Interviewer: The target is a polyketide cyclase from Rhodobacterales: MSIKQTAHDFCEACDAGKGWDVCKEWCAEDAVFSVQADALAEIKSLAEYTEWAKGLLTPMPEARAEFKSLAVDEDAGRAILYAVFHGTHTADAGNGAPTGRKVSSDYVYVLDFDGPKIRGMTKVWNDVHALTQLGWM

The starting design is a 92-residue minibinder: MKWRLSIIEESPTRVRYYATRGLRLLFGAIDLERAKLLSLLTKEGIEEVVRRVFGKAKVRKGMLGFPIFESDADLSAREVIERLREAVAELN

Modelled complex:
């Protein structure tokens, strides 16, 4: 399986909120996660990130990811996804009662491979812009 | 900024937690034995876990009825996660 196909399948499962039990198929067991966004500062592994992503479906059960472009740098063993997250806050979560606010939020996943498996992912994301749209601050 | 925490059942052996403070979004899951999960998901169990994490907290109800606990506790995100996991593990 190509790293492009693996990157696509992982990102689709991850952002559909399938969780680590599903997403681990494409990953090294100890795959790491990195992000500059303060919202995610305590997430250090893809296991944790995929569970965080699954958690978004509680306040936003109809959320979806719109994949814009997936590119592969074969020599670097790297795939890069540009995507947009769409959600509406329609259910309770730890952040409070639903507001009906919508979010449209650009993000980039940079996936690094060790052979056929994802060994790590970096997310480039403007958390403040997204959280401001939702009123989550 | 206040910490907010809720804990809900995802499956017979898994709970999801939602802890937030300002920009911090601590969403995750904890696997635990069914007997312990049943103890946790009582009013008394959740309140004991919240007490172990925050000390003092105020309860509010969400639109769907599950409680959301608020606290002024000055804890880092790491401390919240660590205390939560420990409190759940020690619940009888």
């Amino acid at each position: 399986m190509s790293i492009k196909q693996t990157a696509h399948d992982f990102c689709e499962a991850c952002d559909a909120g399938k969780g680590w039990d599903v997403c681990k198929e494409w990953c090294a067991e100890d795959a790491v996660f990195s992000v500059q966004a303060d919202a995610l500062a305590e997430i250090k592994s893809l296991a944790e990130y995929t569970e965080w992503a699954k958690g978004l479906l509680t306040p936003m059960p109809e959320a979806r990811a719109e994949f814009k472009s997936l590119a592969v740098d074969e020599d670097a063993g790297r795939a890069i996804l540009y995507a947009v997250f769409h959600g509406t806050h329609t259910a309770d979560a730890g952040n409070g009662a639903p507001t009906g606010r919508k979010v449209s939020s650009d993000y980039v996943y940079v996936l690094d491979f060790d052979g056929p498996k994802i060994r790590g992912m970096t997310k480039v994301w403007n958390d403040v812009h997204a959280l401001t749209q939702l009123g989550w601050m | 900024m206040k910490w907010r925490l809720s804990i809900i059942e995802e499956s017979p052996t898994r709970v999801r937690y939602y802890a937030t403070r300002g920009l911090r979004l601590l969403f995750g899951a904890i696997d635990l034995e069914r007997a312990k999960l049943l103890s946790l998901l009582t009013k008394e169990g959740i309140e004991e876990v919240v007490r172990r994490v925050f000390g003092k907290a105020k309860v509010r109800k969400g639109m769907l009825g599950f409680p959301i606990f608020e606290s002024d506790a000055d804890l880092s995100a790491r401390e919240v996660i660590e205390r939560l996991r420990e409190a759940v593990a020690e619940l009888n």

Where do they meet?

Designer: The binder's strands face a helical stretch of the target, from E51 to T58. Nearby lie the target's D38 to E42 loop, its T90 to P98 loop, and a hydrophobic patch of L131, W136 and M137. Every structure and outcome here is a model's prediction, with nothing measured.

Interviewer: The first step is M63D with L64S. Both binder loop residues touch the target's D92 and hydrogen-bond to it through backbone, and M63 also reaches the target's A97 and P98. How would this change the interaction?

Designer: It would strengthen it, in the prediction, so this becomes the running best. D63 has no steady contact and S64 only grazes the target's D92, while binder I68 gains contact with target G94. The contacts don't readily explain the gain.

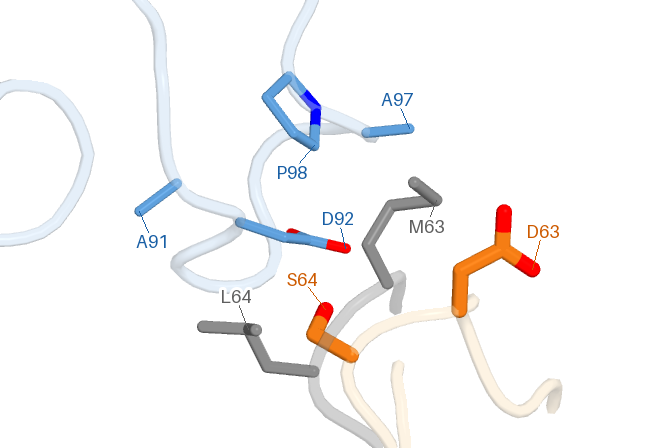
M63D and L64S near target A91, D92, A97 and P98, with old side chains gray, new ones orange and target residues blue. Here and below, any dashes link polar atoms that lie close in one sampled model; some don't hold up in repeat predictions, and the text doesn't count them.

Interviewer: Next, L25V with R78D. Binder L25, on a strand, touches target A39 and L131 and makes backbone hydrogen bonds with A39 and W52. Binder R78, on a helix, grazes target E42. Plainly, does this help or harm binding?

Designer: It's predicted to harm it badly. V25 keeps the target's W52 and L131 but loses A39, and D78 puts a negative charge near target E42. Either shorter reach or repulsion could be responsible.

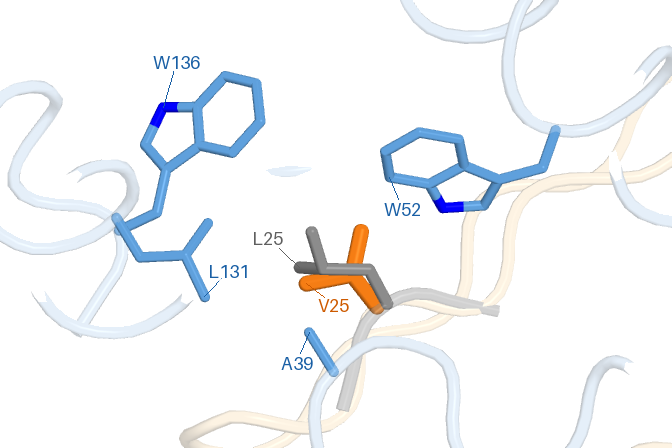
L25V with target A39, W52, L131 and W136.

Interviewer: Take R16L. This strand arginine forms a salt bridge and a backbone hydrogen bond with target E51, and rests against target K54 despite their like charges. Is the effect on affinity enhancing, neutral or detrimental?

Designer: Strongly detrimental, as modelled, and the binder can't be placed reliably. Leucine can supply neither the charge nor the hydrogen bond, which probably matter more than the repulsion it relieves.

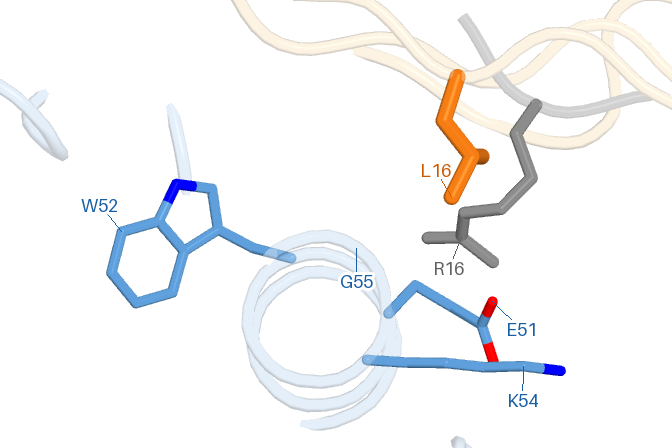
R16L with target E51, W52, K54 and G55.

Interviewer: Now R14Y with L25V. Binder R14 forms salt bridges with target D21 and E51, and L25 lies against target A39 and L131. What's your best estimate: is binding strengthened, weakened or preserved?

Designer: Greatly weakened, by this estimate, with no dependable arrangement of the complex. Tyrosine can't replace those salt bridges, but the valine confounds any verdict on it.

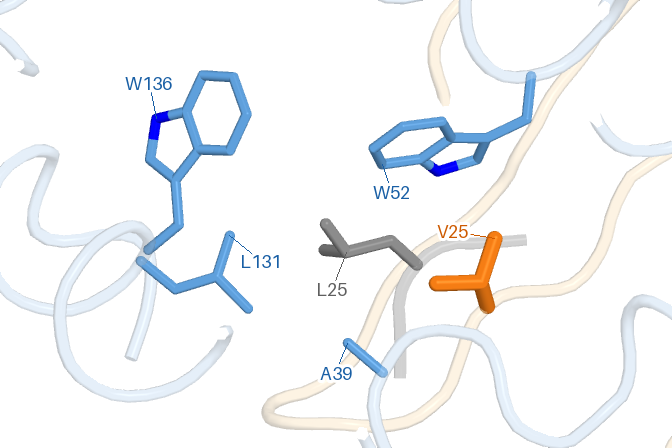
L25V with target A39, W52, L131 and W136.

Interviewer: Binder R4, on the first strand, only brushes target G94. How would R4N change the interaction?

Designer: It likely wouldn't, by the prediction, and the running best stays. N4 settles against target G94, and binder T20 gains a hydrogen bond to that glycine's backbone. Added contacts evidently needn't bring a gain.

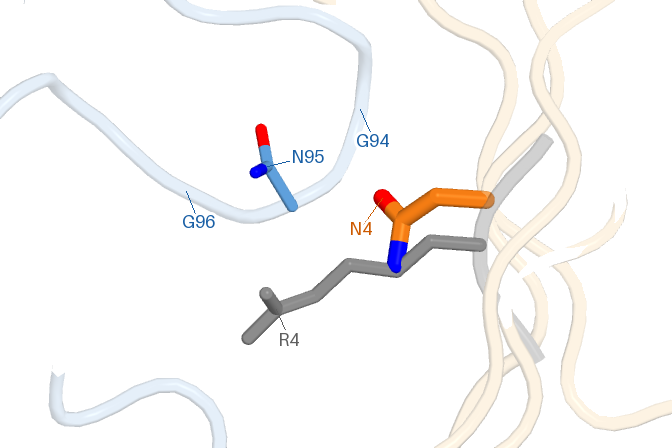
R4N with target G94, N95 and G96.

Interviewer: Consider L23P, I68V and R78E together. Binder L23, in a loop, touches target D38, V128, L131 and M137. Binder I68 meets target G94, and R78 skims target E42. Help or harm?

Designer: Harm, the model says. P23 retains only the target's M137, V68 still meets G94, and E78 brings like charge near E42. Lost hydrophobic cover and repulsion are both plausible causes.

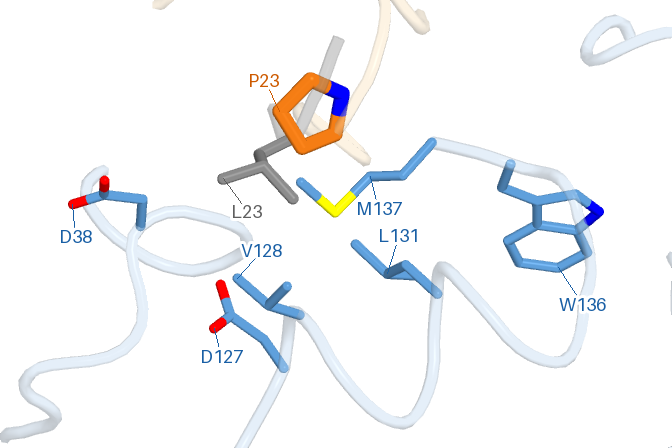
L23P with target D38, D127, V128, L131, W136 and M137.

Interviewer: How would you classify L23M with A77I? Binder L23 covers that same patch, and A77, on a helix, sits against target E42.

Designer: Very detrimental to predicted affinity. M23 touches the target's D127, V128, L131 and M137, and I77 still meets E42. But binder L25 loses its packing on target A39 and its hydrogen bond to W52, and binder L26 leaves target E42. Perhaps the bulkier isoleucine displaces that strand, though neither change is isolated.

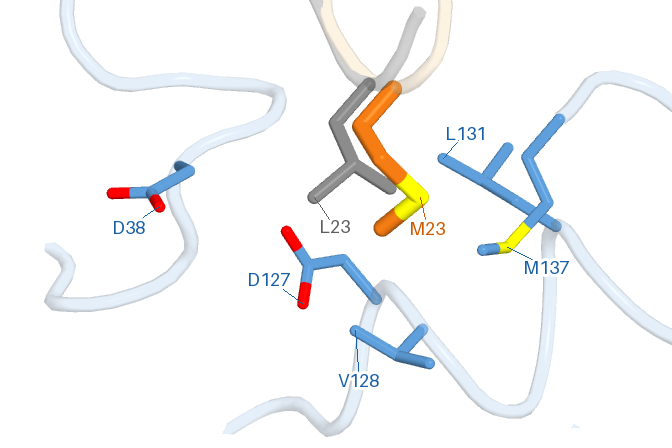
L23M with target D38, D127, V128, L131 and M137.

Interviewer: Binder E10, on the first strand, makes a salt bridge with target K54. What's your estimate for E10W?

Designer: Binding weakens sharply, by this estimate, and the model finds no trustworthy placement. Tryptophan removes the lysine's charged partner and adds considerable bulk, either of which could unsettle the fit.

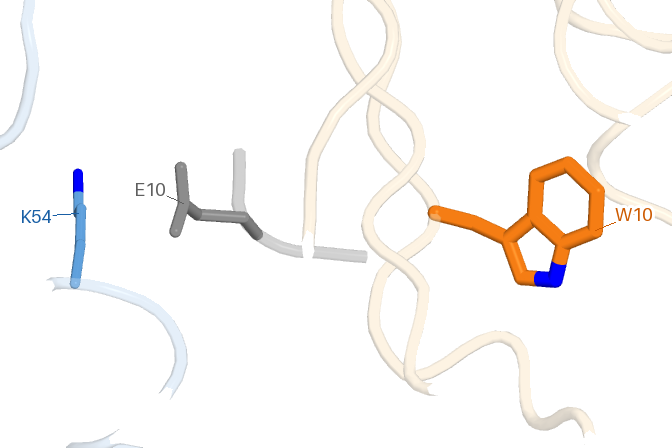
E10W with target K54, the variant overlaid on the earlier design's pose.

Interviewer: What would T20I do to the interaction? That strand threonine has only a glancing contact with target N95.

Designer: Little, as computed, so it isn't kept. I20 lies against target G94 and N95. That polar stretch of loop probably offers little reward for a more hydrophobic side chain.

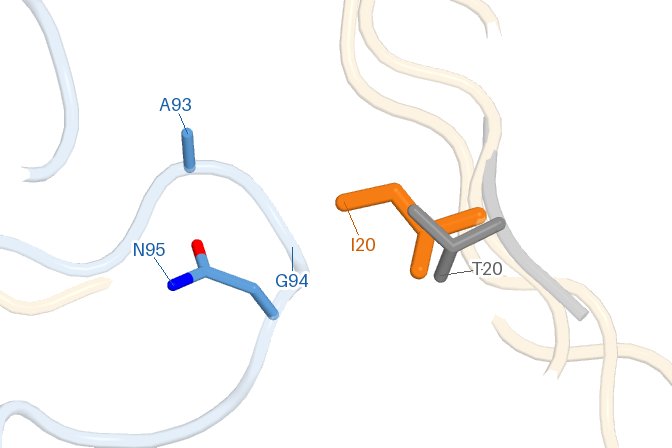
T20I with target A93, G94 and N95.

Interviewer: Now R78D alone, replacing the arginine that grazes target E42. Does it help or harm?

Designer: It harms predicted binding severely. D78 sits near target E42, and binder R16 picks up contact with target G55. Repulsion between the acids is the likely cause, consistent with the R78E step. This change also suffices to explain the earlier loss alongside L25V, leaving the valine's own effect uncertain.

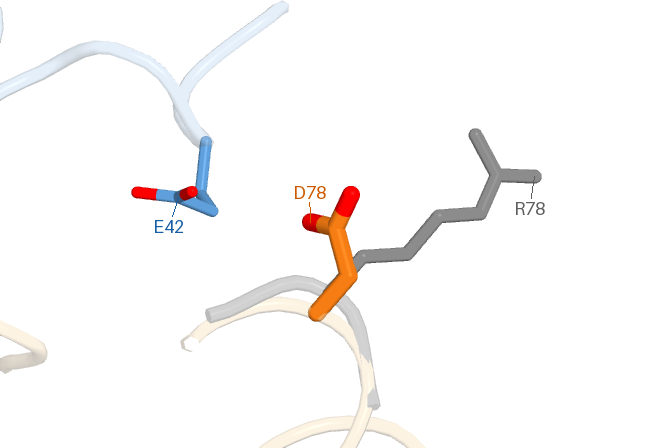
R78D with target E42.

Interviewer: S64L restores the binder's original leucine, where serine hardly reaches target D92. Enhancing, neutral or detrimental?

Designer: Enhancing, in the model, and it becomes the running best. L64 rests on target A91, plausibly a useful nonpolar contact. Binder D63 and T20 gain hydrogen bonds to the backbone of target D92 and G94, respectively. That comes despite binder L25 losing its backbone bond with target A39, binder A77 leaving target E42, and binder E10 nearing target E51. Only M63D now differs from the start, so it earns the credit for the first step's gain.

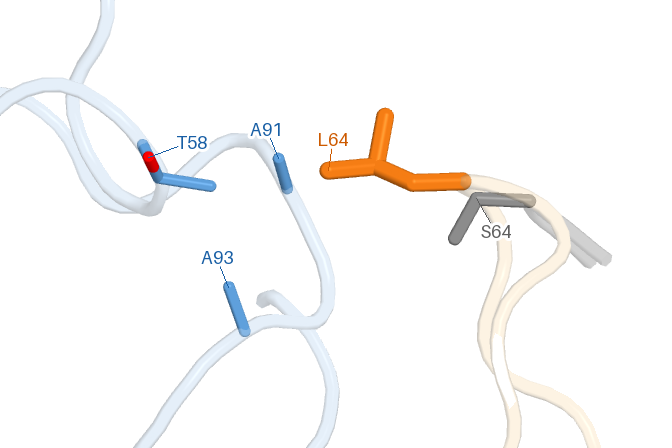
S64L with target T58, A91 and A93, the old binder overlaid on the new pose.

Interviewer: Next come R24D and L25N. Binder R24 lightly touches target D38. Binder L25 contacts target A39, L131 and W136, with a backbone hydrogen bond to W52. Strengthened, weakened or preserved?

Designer: Much weakened, by this estimate. D24 has no lasting contact, and N25 keeps only the bond to target W52. A polar amide probably suits those hydrophobic neighbors poorly, and an acid near target D38 may add to the cost.

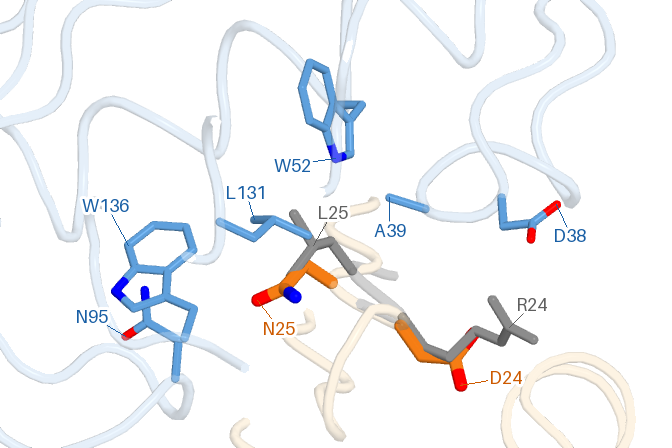
R24D and L25N with target D38, A39, W52, N95, L131 and W136.

Interviewer: Take R4N, Y18L and L23W together. Binder R4 now hydrogen-bonds to target N95 and touches G96. Binder Y18 lies on target G55 and T58, hydrogen-bonding to the threonine, and L23 touches target V128, L131 and M137. How would the interaction change?

Designer: It's predicted to strengthen, and all three changes enter the running best. N4 hydrogen-bonds to the backbone of target G94, L18 rests on target T58, and W23 spans target D38, A39, L131 and M137. Binder F27 gains target P59, and binder A77 and I81 meet target E42. Meanwhile, binder L25, L26 and F66 lose their packing on target L131, E42 and A93, respectively. Tryptophan's broad ring may bridge the loop and the hydrophobic patch well, but no single change can take the credit.

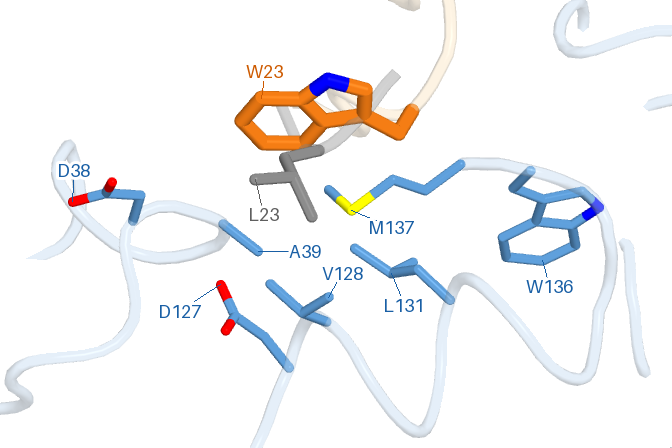
L23W with target D38, A39, D127, V128, L131, W136 and M137.

Interviewer: Does G22L with A29K help or harm? Binder G22, in a loop, just brushes target W136, and A29, on a strand, sits against target E51.

Designer: It harms the predicted binding greatly, leaving the binder's position uncertain. Lysine beside glutamate sounds attractive, but there may be no room for it. Alternatively, the loop may need glycine's flexibility.

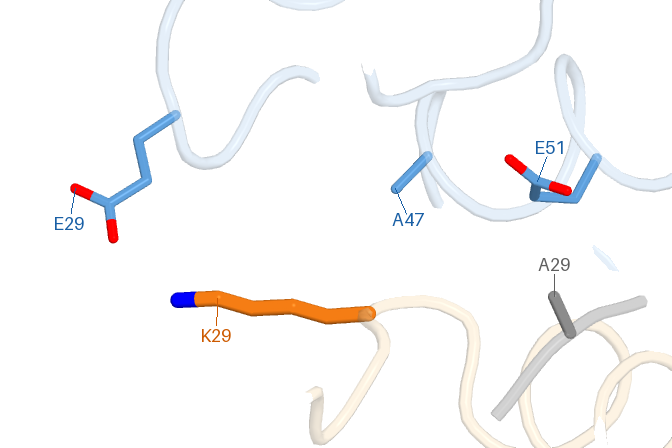
A29K with target E29, A47 and E51, the variant overlaid on the earlier design's pose.

Interviewer: Classify T20K with L26G. Binder T20 touches target G94 and N95 and hydrogen-bonds to the glycine's backbone, while L26 has slight contact with target E42.

Designer: Highly detrimental, as computed, with no convincing complex. A long lysine may crowd the target's loop, and glycine tends to destabilize strands. Since isoleucine was tolerated at binder position 20, the lost hydroxyl alone seems an unlikely cause.

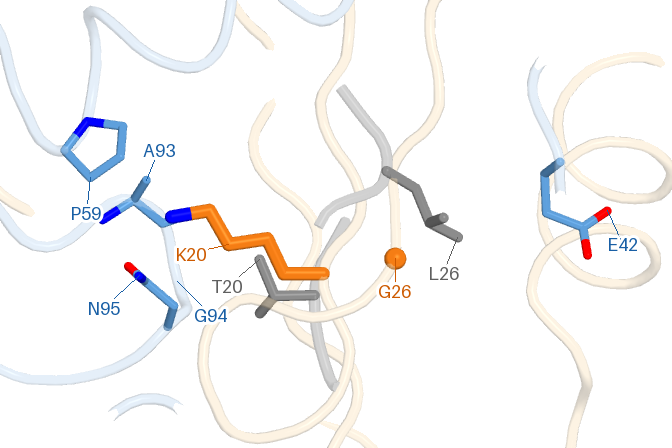
T20K and L26G with target E42, P59, A93, G94 and N95, the variant overlaid on the earlier design's pose.

Interviewer: Your estimate for W23M with R60Y? Binder W23 touches target D38, A39, L131 and M137, and R60, on a strand, forms a salt bridge with target D92.

Designer: Far weaker binding, by this estimate, and no reliable placement. The step removes both a broad ring and a charge pair, and their costs can't be separated.

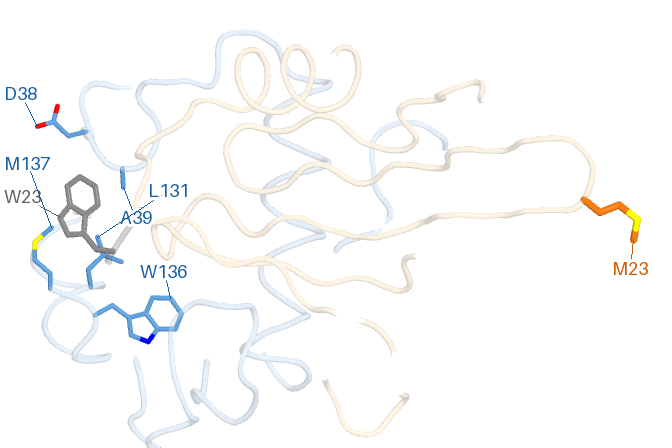
W23M with target D38, A39, L131, W136 and M137, the variant overlaid on the earlier design's pose.

Interviewer: How would L25Y, F27R and R60Q change the interaction? Binder L25 touches target W136 and hydrogen-bonds through backbone with W52. Binder F27 lies on target W52, G55, L56 and P59, and R60 pairs with target D92.

Designer: They would weaken it greatly, in the prediction, and the model can't settle on a complex. Arginine would put charge on a nonpolar surface, tyrosine may be too large, and glutamine can't form a salt bridge. Any of these could contribute.

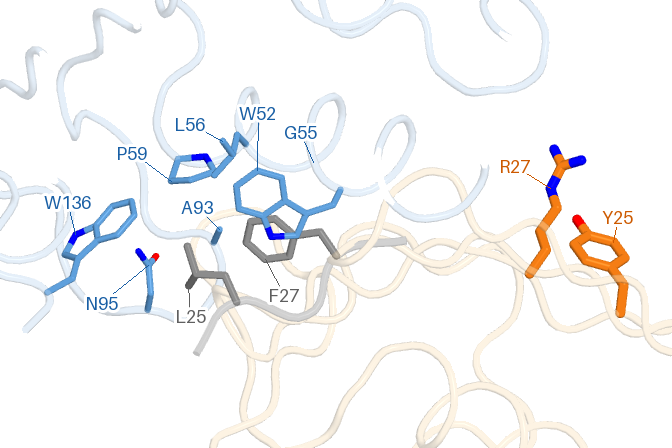
L25Y and F27R with target W52, G55, L56, P59, A93, N95 and W136, the variant overlaid on the earlier design's pose.

Interviewer: Which design comes out best overall?

Designer: The one carrying R4N, Y18L, L23W and M63D. It's predicted to bind far better than the start, with a confidently modelled interface.

Its sequence is: MKWNLSIIEESPTRVRYLATRGWRLLFGAIDLERAKLLSLLTKEGIEEVVRRVFGKAKVRKGDLGFPIFESDADLSAREVIERLREAVAELN

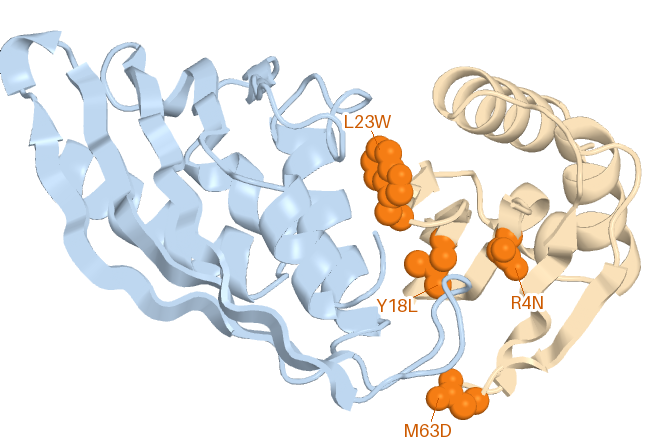
The whole final complex, with the target pale blue, the binder pale orange and side chains that differ from the start as orange spheres.

Interviewer: So what does this target want from a binder?

Designer: The predictions favor complementary charges around a hydrophobic center. Single changes support keeping binder R16 for target E51 and binder E10 for target K54. Binder R14, facing target D21 and E51, and R60, facing target D92, also look useful, though they were only changed in combination.

In the center, the favored design has W23 reaching target L131 and M137, L25 on target W136, F27 on target W52 and L56, and L18 on target T58. That evidence also comes from combined changes. Beside the target's A91 and D92, the predictions prefer aspartate at binder position 63 and leucine at 64, while positions 4 and 20 allow some variation.

They argue against an acid at binder position 78, near target E42. More tentatively, they discourage polar or charged side chains at binder positions 25 and 27, and extra bulk at 22, 29 and 77.